# Mutating a nanobody against the mannitol PTS EIIA domain

The target is the EIIA type-2 domain of the mannitol-specific PTS component EIICBA from Buchnera aphidicola subsp. Acyrthosiphon pisum. The site mixes hydrophobic side chains with charged groups and exposed loop backbone, so a binder must cover nonpolar surface without stranding polar atoms.

Target sequence: FQLNEENIILNQYASNKEEAINIVGKHLVKQGYVKFDYIDSMLEREKMASTWLGESIALPHGTIEAKDSVLKTGIIFCQFPKGVRFGEDVDDIAYLVIGIAAKNNEHIMVVSNITNALDKKDTIQRLSHTTSIKEALSLLTME

Starting nanobody sequence: EVQLVESGGGLVQPGGSLRLSCAASRFTLSYYTNYWVRQAPGKGLEWVSEIEPGNDEKKYPDSVKGRFTISRDNAKNTLYLQMNSLRPEDTAVYYCAALNLGESPYARGRPHYYRGQGTLVTVSS

Structure prediction before any mutation:
């Protein structure tokens, strides 16, 4: 997939993971990746088991049943500088909430690209604090 | 430490068959969704098969459906890809992968993602 500045949303606030998922989901709709009903499916998916990935990252996405609501494969990268609890432990705080829309079971390719981009030294910490969309895009597309 | 090792690649003529293997060590494959993905020369990654934990539901893209079969032997902790009716466009490095995005309780608290080093399949006369 290809990222541009419109996929990156900085400086967001949410009091809980459901609010964060709504924010990310609305941007997925706005950018044409998903139909509006995908947002409810993202909330349903999170109830089954958290999409907490560890290391400040959560990856909300819809249920398998919502595959027809995915219009094209892509992500919305959303930064929450004050954090949002996504995991079961009190310390499972996501500063980076990445909404995923994937066609044809392309989730594995999306996750592979995300994890490769974020596995570089200090990238997660810089993405959590940056105020520059251009810096964020550079960090996310630097291989 | 490499924890997924693919094997079985090689040179095969169009219309031929190959069986790829992916041996997992130090973690249990069946706790994860398992995948085969491939990368053709000069191209991006392409998903070619998936088998889910628990119910073992298998999925394929149209490009390989009916020709490729994924399977898993839990006792040997090994994933397989049977590839039949091979075409030149199937030439690629094939990777196995294991992924848990939180949908499997068996992999809770374990790494979310593993991928092997790949095995080359060349389909050519």
């Amino acid at each position: 997939f290809q990222l541009n500045e419109e996929n990156i949303i900085l400086n967001q606030y949410a009091s809980n993971k459901e609010e964060a998922i709504n924010i990310v989901g609305k941007h997925l709709v706005k950018q044409g990746y998903v139909k509006f009903d995908y947002i409810d499916s993202m909330l349903e998916r999170e109830k089954m088991a958290s999409t907490w990935l560890g290391e400040s990252i959560a990856l909300p996405h819809g249920t398998i049943e919502a595959k027809d609501s995915v219009l094209k494969t892509g992500i919305i990268f959303c930064q929450f500088p004050k954090g949002v609890r996504f995991g079961e432990d009190v310390d499972d705080i996501a500063y980076l909430v990445i909404g995923i829309a994937a066609k044809n079971n392309e989730h594995i390719m999306v996750v592979s690209n995300i994890t490769n981009a974020l596995d570089k030294k200090d990238t997660i910490q810089r993405l959590s604090h940056t105020t520059s969309i251009k810096e964020a895009l550079s960090l996310l597309t630097m291989e | 430490e490499v924890q997924l090792v693919e094997s079985g690649g090689g040179l095969v003529q169009p219309g031929g068959s190959l069986r790829l293997s992916c041996a997992a060590s130090r973690f249990t494959l069946s706790y994860y969704t398992n995948y085969w993905v491939r990368q053709a020369p000069g191209k991006g990654l392409e998903w070619v098969s998936e088998i889910e934990p628990g119910n073992d539901e298998k999925k394929y893209p149209d490009s390989v459906k009916g020709r490729f079969t994924i399977s898993r032997d839990n006792a040997k902790n090994t994933l397989y890809l049977q590839m039949n009716s091979l075409r030149p466009e199937d030439t690629a490095v094939y990777y196995c992968a294991a992924l848990n995005l939180g949908e499997s309780p068996y992999a809770r608290g374990r790494p979310h993602y593993y991928r092997g080093q790949g095995t080359l399949v060349t389909v050519s006369s």

All structures are predicted, and every effect comes from a model's rating of the interface rather than from measurement. Numbering is sequential along each chain, not by an antibody scheme. Each design is compared with the parent sequence, the best so far.

## Design 1: Y35W, L99F

Binder Y35 in CDR1 and L99 in CDR3 both rest on target I108, and L99 also touches V111. Mutating them to tryptophan and phenylalanine is expected to reduce affinity. No reliable pose emerges; the larger rings may crowd the helix.

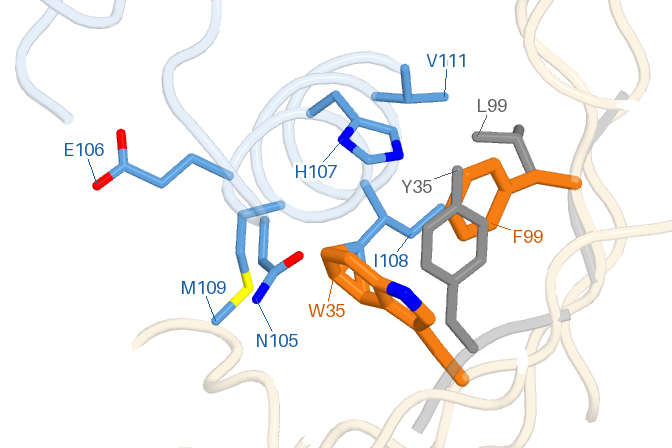
Y35W and L99F near target H107, I108 and V111, with old side chains gray, new ones orange and target residues blue. Here and below, any dashes link polar atoms that lie close in one sampled model; the discussion ignores those that don't recur across predictions.

## Design 2: Y35I, K59T, E103D

Binder Y35 contacts target I108, K59 grazes target I64 and N105, and E103 forms a salt bridge with target R45. The triple mutant ranks lower. Its placement is uncertain, so contacts cannot identify the cause.

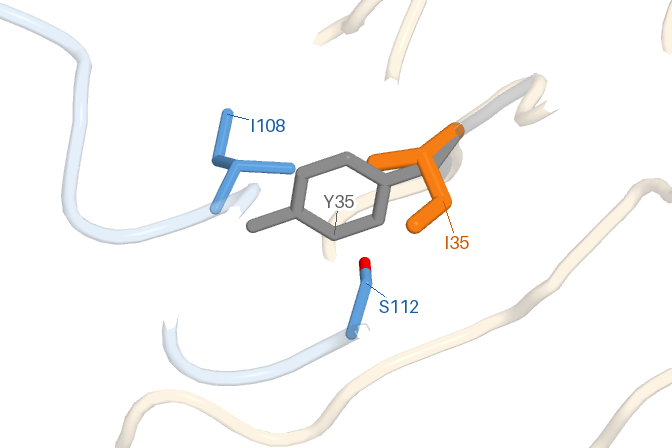
Y35I near target I108 and S112, with the old binder overlaid on the new pose.

## Design 3: L101F

L101 in the binder's CDR3 lies against target H61 and V111, and its backbone hydrogen-bonds to R45. Phenylalanine is predicted to stabilize the complex, and this becomes the parent sequence.

The ring also reaches target I100 and H107, and the backbone adds a bond to H61. The pose shifts, letting binder G109 and R110 bond to target R45 and W52, respectively. Fuller packing, the repositioned loop or both may explain the gain.

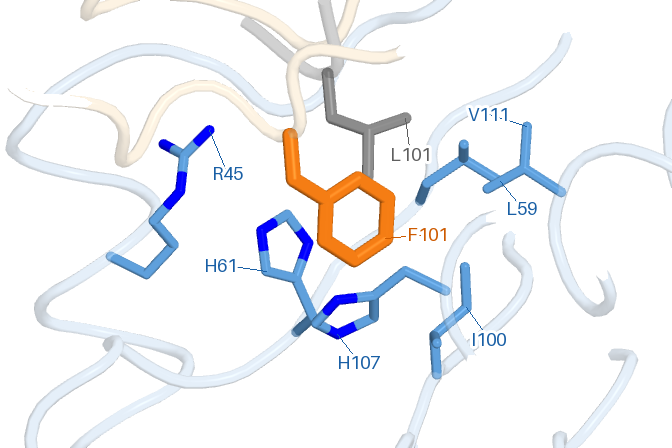
L101F among target R45, H61, I100, H107 and V111.

## Design 4: G109N, P111W

In CDR3, the G109 backbone bonds to target R45, and P111 touches target T51. Predicted affinity hardly changes with asparagine and tryptophan, so the parent sequence stays. N109 meets target M48 and W111 covers R45, L53 and L59, but lost hydrogen bonds from binder F101 and R110 may cancel the added packing.

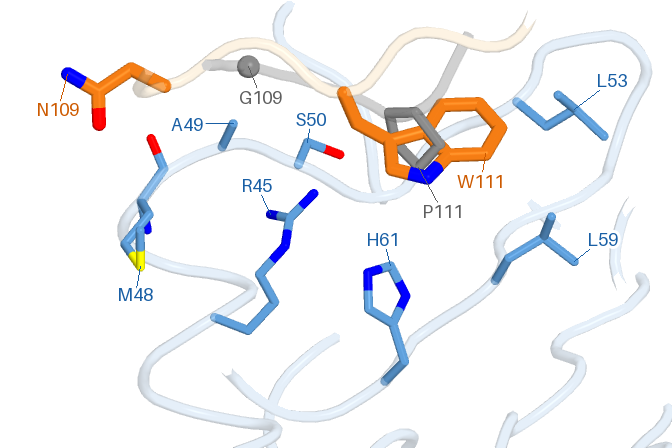
G109N and P111W near target R45, M48, L53 and L59.

## Design 5: E103V, R110W

Binder E103 pairs with target R45, bonds to H61 and touches I64, while binder R110 bonds to the backbone of target W52 and L53. The calculation disfavors the two hydrophobic replacements. V103 touches only target M48, and W110 finds no lasting partner. The lost polar contacts are a plausible cause, though the mutations cannot be separated.

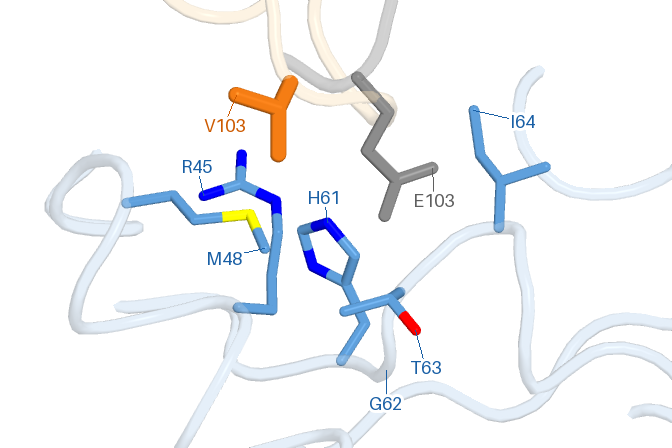
E103V near target R45, M48, H61 and I64.

## Design 6: F101L, P111I

Binder F101 sits among target H61, I100, H107 and V111, and P111 rests on target T51. With leucine restored at 101 and isoleucine at 111, the design ranks slightly higher and becomes the parent sequence.

L101 gives up target I100 but keeps its backbone bonds, while I111 extends to target L59. That added hydrophobic contact may outweigh the losses, which include binder R110's bonds to the target backbone.

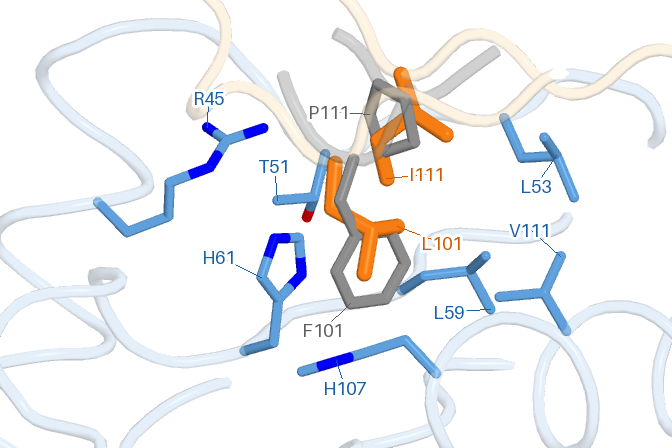
F101L and P111I near target T51, L59, H61 and V111.

## Design 7: L101F

Binder L101 now touches target H61, H107 and V111. Returning to phenylalanine leaves the ranking about level, and the mutation is not kept. Contact with target I100 returns, but binder E50 loses its bond to target N105. The ring's value apparently depends on the surrounding sequence.

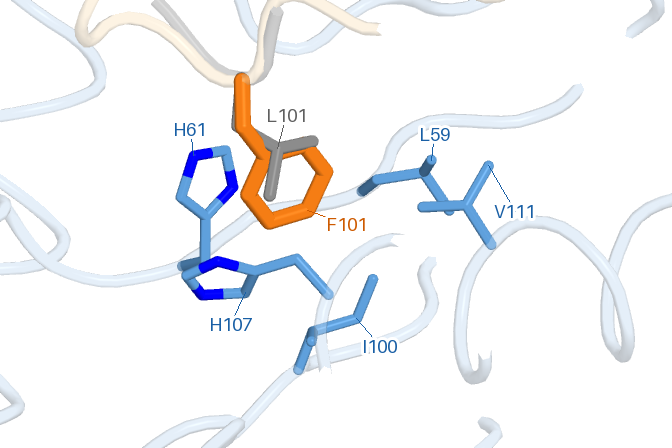
L101F beside target H61, I100, H107 and V111.

## Design 8: L101F, R108H, I111L

Binder L101 contacts target H61, H107 and V111, binder R108 has no stable partner, and I111 touches target T51 and L59. Predicted affinity is far higher with the three mutations, and all enter the parent sequence.

L111 adds packing against target L53 and forms backbone-to-backbone hydrogen bonds with S50 and W52. F101 reaches target I100, while H108 makes no steady contact. Binder Y35 and R110 gain bonds to target H107 and the L53 backbone, respectively.

Leucine branches farther from the main chain than isoleucine, which may let the backbones pair. Since L101F alone was neutral, the gain seems to need at least one of the other mutations, but neither is isolated.

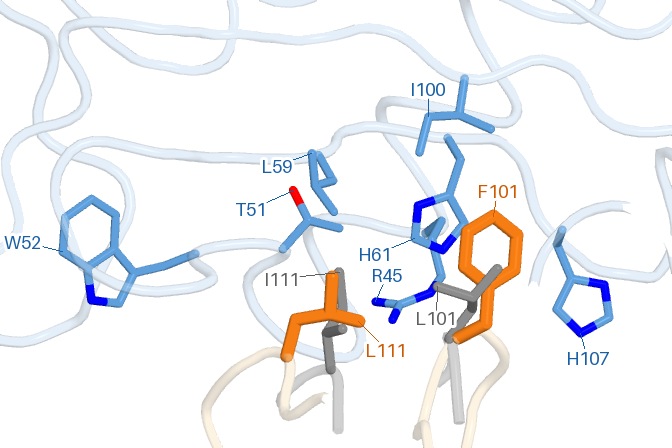
I111L and L101F near target T51, W52, L59, H61 and I100.

## Design 9: E103L

In this parent sequence, binder E103 only leans on target M48. Leucine has little predicted effect and is not retained. It touches target R45 and M48, while binder L111 loses its bond to target S50. A charge at 103 appears dispensable here.

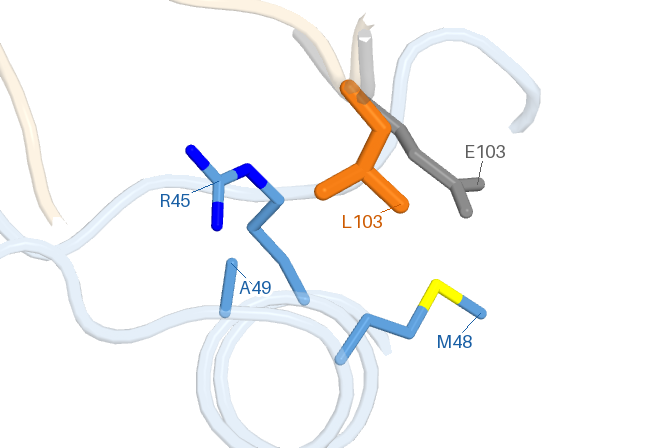
E103L beside target R45, M48 and A49.

## Design 10: E103D

Aspartate shortens the same binder glutamate, which lies against target M48. This is predicted to destabilize the complex. D103 adds contacts with target T63 and I64 but approaches the negative E65. The backbone bonds to target R45 and H61 also pass from binder F101 to G102. Charge repulsion and this slip of the loop are likely costs.

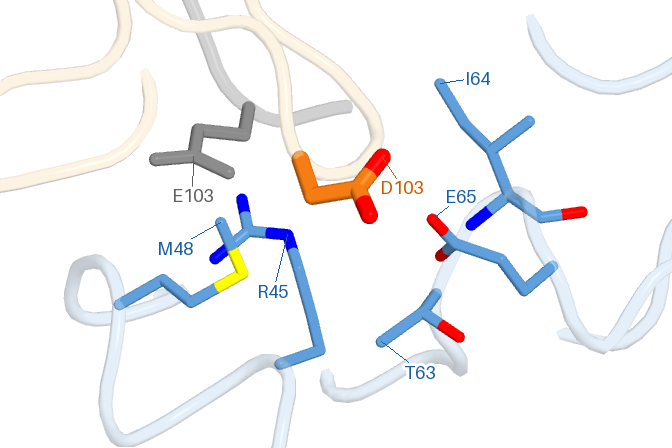
E103D near target M48, T63, I64 and E65.

## Design 11: Y113F

Y113 in CDR3 covers target I108, V111, S112 and T115 and hydrogen-bonds to S112. Removing its hydroxyl is expected to enhance affinity, and F113 joins the parent sequence. The ring keeps the same packing partners without the bond. Perhaps that bond did not repay the cost of stripping water from the hydroxyl.

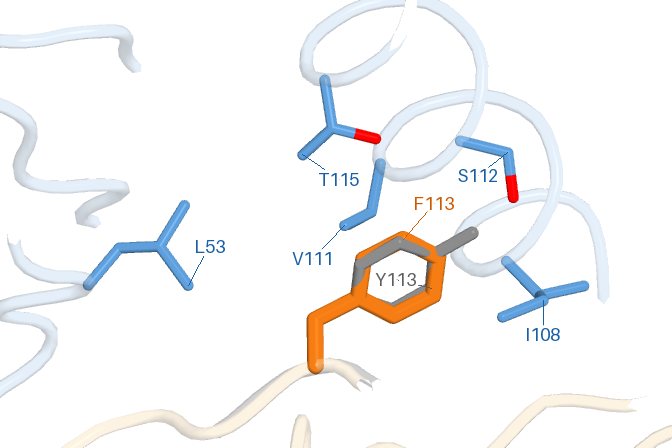
Y113F against target I108, V111, S112 and T115.

## Design 12: Y35H, L111Y, F113Q

Binder Y35 engages target H107 and I108, L111 lies along the target loop around W52, and F113 covers the helix. This combination ranks far lower, with no dependable pose. Polar glutamine would probably cover the helix poorly, but any of the three mutations could contribute.

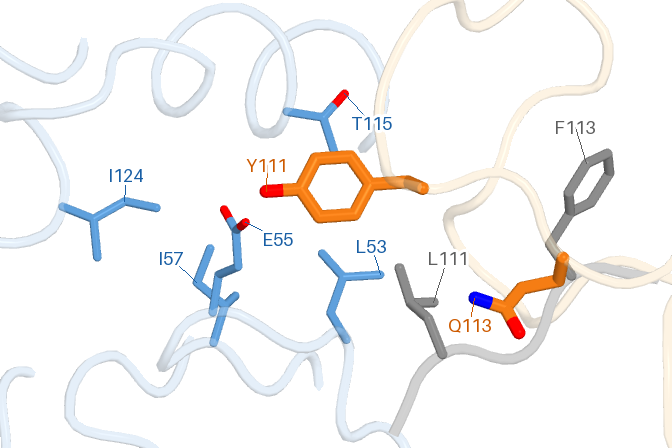
L111Y and F113Q near target L53, E55, I57 and T115, with the old binder overlaid on the new pose.

## Design 13: F101S, F113S

Serines replace binder F101, beside target H61 and I100, and F113, on the target helix. The pair is strongly disfavored by the calculation, and the nanobody cannot be placed with confidence. Both rings touched target V111, so their removal probably hollows out the interface's hydrophobic center.

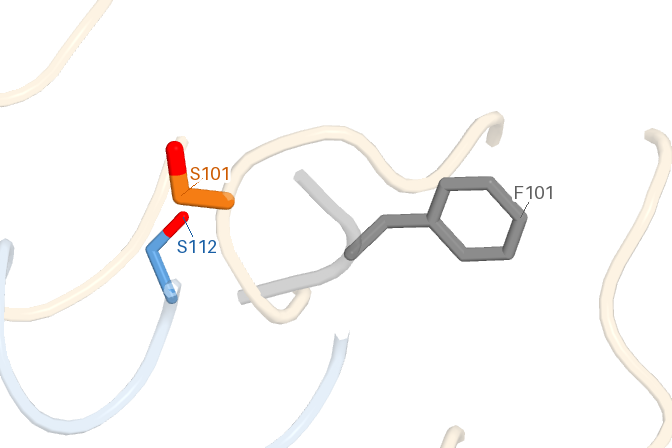
F101S near target S112, with the old binder superimposed on the new pose.

## Design 14: A97M

A97, at the base of CDR3, only brushes target I108. With methionine, predicted affinity is lower. M97 reaches target I108 and S112, but binder V37 and W47 lose I108, and E50 loses its bond to target N105. The longer side chain may wedge the framework away.

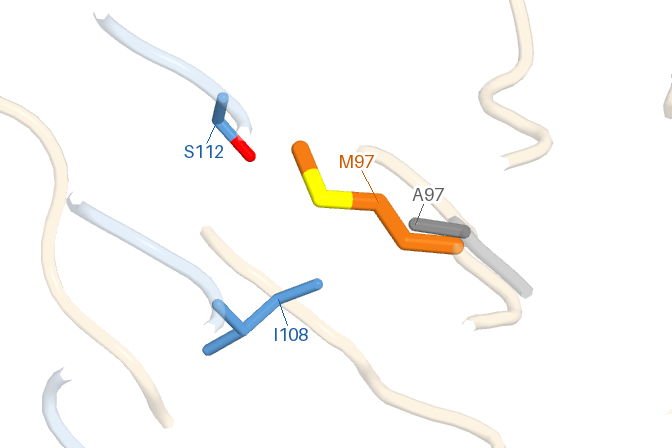
A97M beside target I108 and S112.

## Design 15: E50T, E103K, L111K

Binder E50 in CDR2 bonds to target N105, E103 touches target M48, and L111 nestles against target T51, L53 and L59. The mutations are expected to reduce affinity greatly.

In a shifted pose, T50 still bonds to N105 and K103 meets target E88, but K111 has no steady partner and binder F101 loses its backbone bonds. Lysine in leucine's nonpolar niche is a plausible cause, though it is not tested alone.

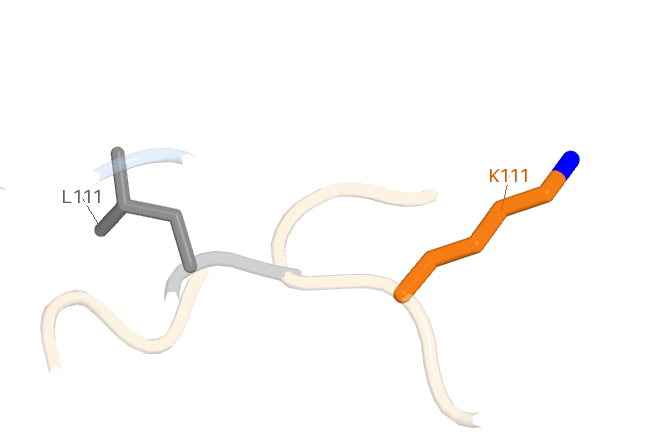
L111K with the old binder overlaid on the new pose and no target residue near enough to draw.

## Design 16: Y35L, R110M

Binder Y35 bonds to target H107 and touches I108, while R110 rests on target W52 and bonds to the L53 backbone. The design ranks far lower and has no well-defined pose. Neither new side chain can donate those hydrogen bonds, which may account for the drop.

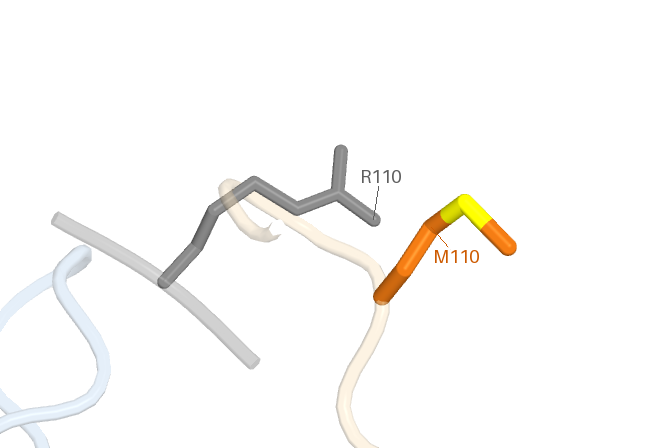
R110M with the old binder superimposed on the new pose and no target residue within drawing range.

## Design 17: Y35L, E50N, R110W

Binder Y35, E50 and R110 hydrogen-bond to target H107, N105 and L53, respectively. Replacing all three is predicted to destabilize the complex severely. The pose is too uncertain to explain why, although this design and the previous one both remove Y35 and R110.

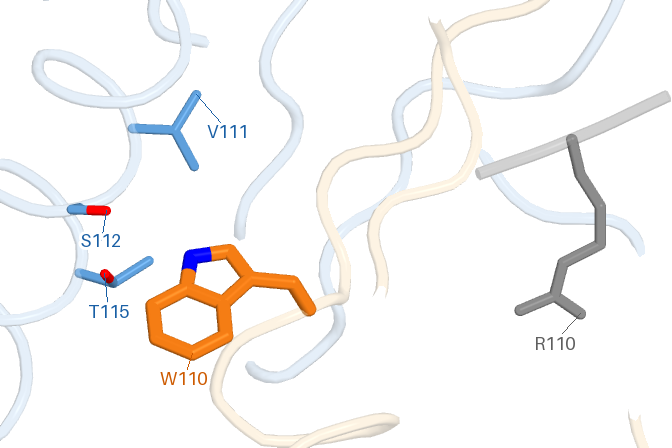
R110W near target V111, S112 and T115, with the old binder overlaid on the new pose.

## Design 18: F113W

Binder F113 spans target I108, V111, S112 and T115. The calculation strongly disfavors tryptophan here. W113 keeps those partners and adds a bond to T115, yet binder V37 loses target I108, and binder E50 and R110 lose their hydrogen bonds. The larger ring probably disturbs the fit elsewhere.

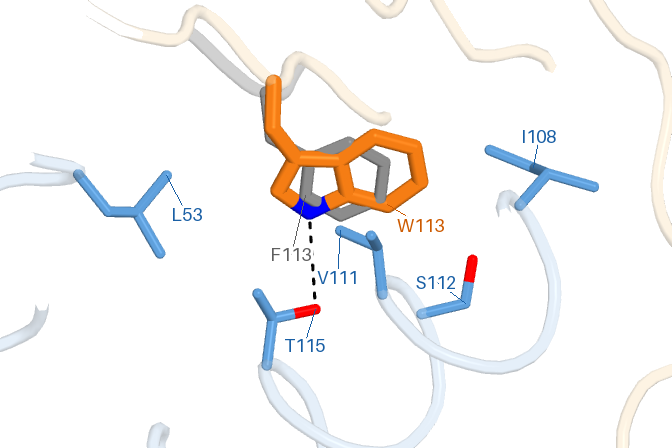
F113W near target L53, I108, V111, S112 and T115.

## The resulting sequence

Design 11 is the best overall. It differs from the start by L101F, R108H, P111L and Y113F, ranks far higher, and has a confidently predicted interface.

Final sequence: EVQLVESGGGLVQPGGSLRLSCAASRFTLSYYTNYWVRQAPGKGLEWVSEIEPGNDEKKYPDSVKGRFTISRDNAKNTLYLQMNSLRPEDTAVYYCAALNFGESPYAHGRLHFYRGQGTLVTVSS

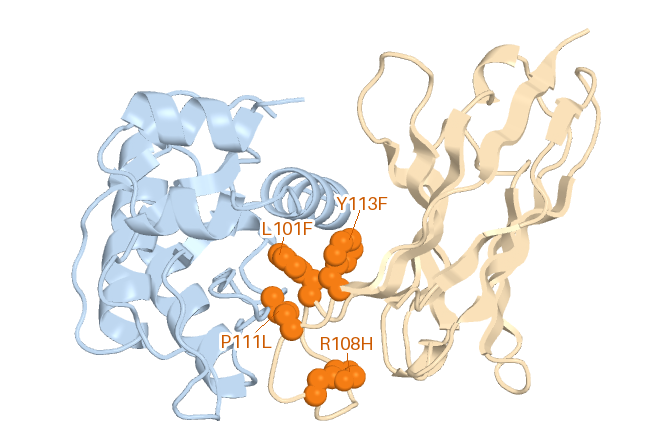
The final complex, with the target pale blue, the binder pale orange and side chains that differ from the start as orange spheres.

## What this target wants

The predictions favor closely fitted hydrophobic cover over target I108 and V111, supplied by binder Y35, V37, W47, L99, F101 and F113. At binder position 113, phenylalanine is preferred to tyrosine and strongly preferred to tryptophan. Position 101 accepts phenylalanine or leucine, with its backbone bonded to target R45 and H61. The highest-ranked designs have leucine at 111, pairing backbones with target W52.

They also keep binder Y35, E50 and R110 as hydrogen-bonding partners, though these were only mutated alongside other positions. Position 103 tolerates glutamate or leucine, while aspartate near target E65 is disfavored. The predictions argue against extra bulk at 97 or 113 and against combinations that put polar residues at 101, 111 or 113. A mutation can gain local contacts and still rank lower, so the rest of the interface needs checking each time.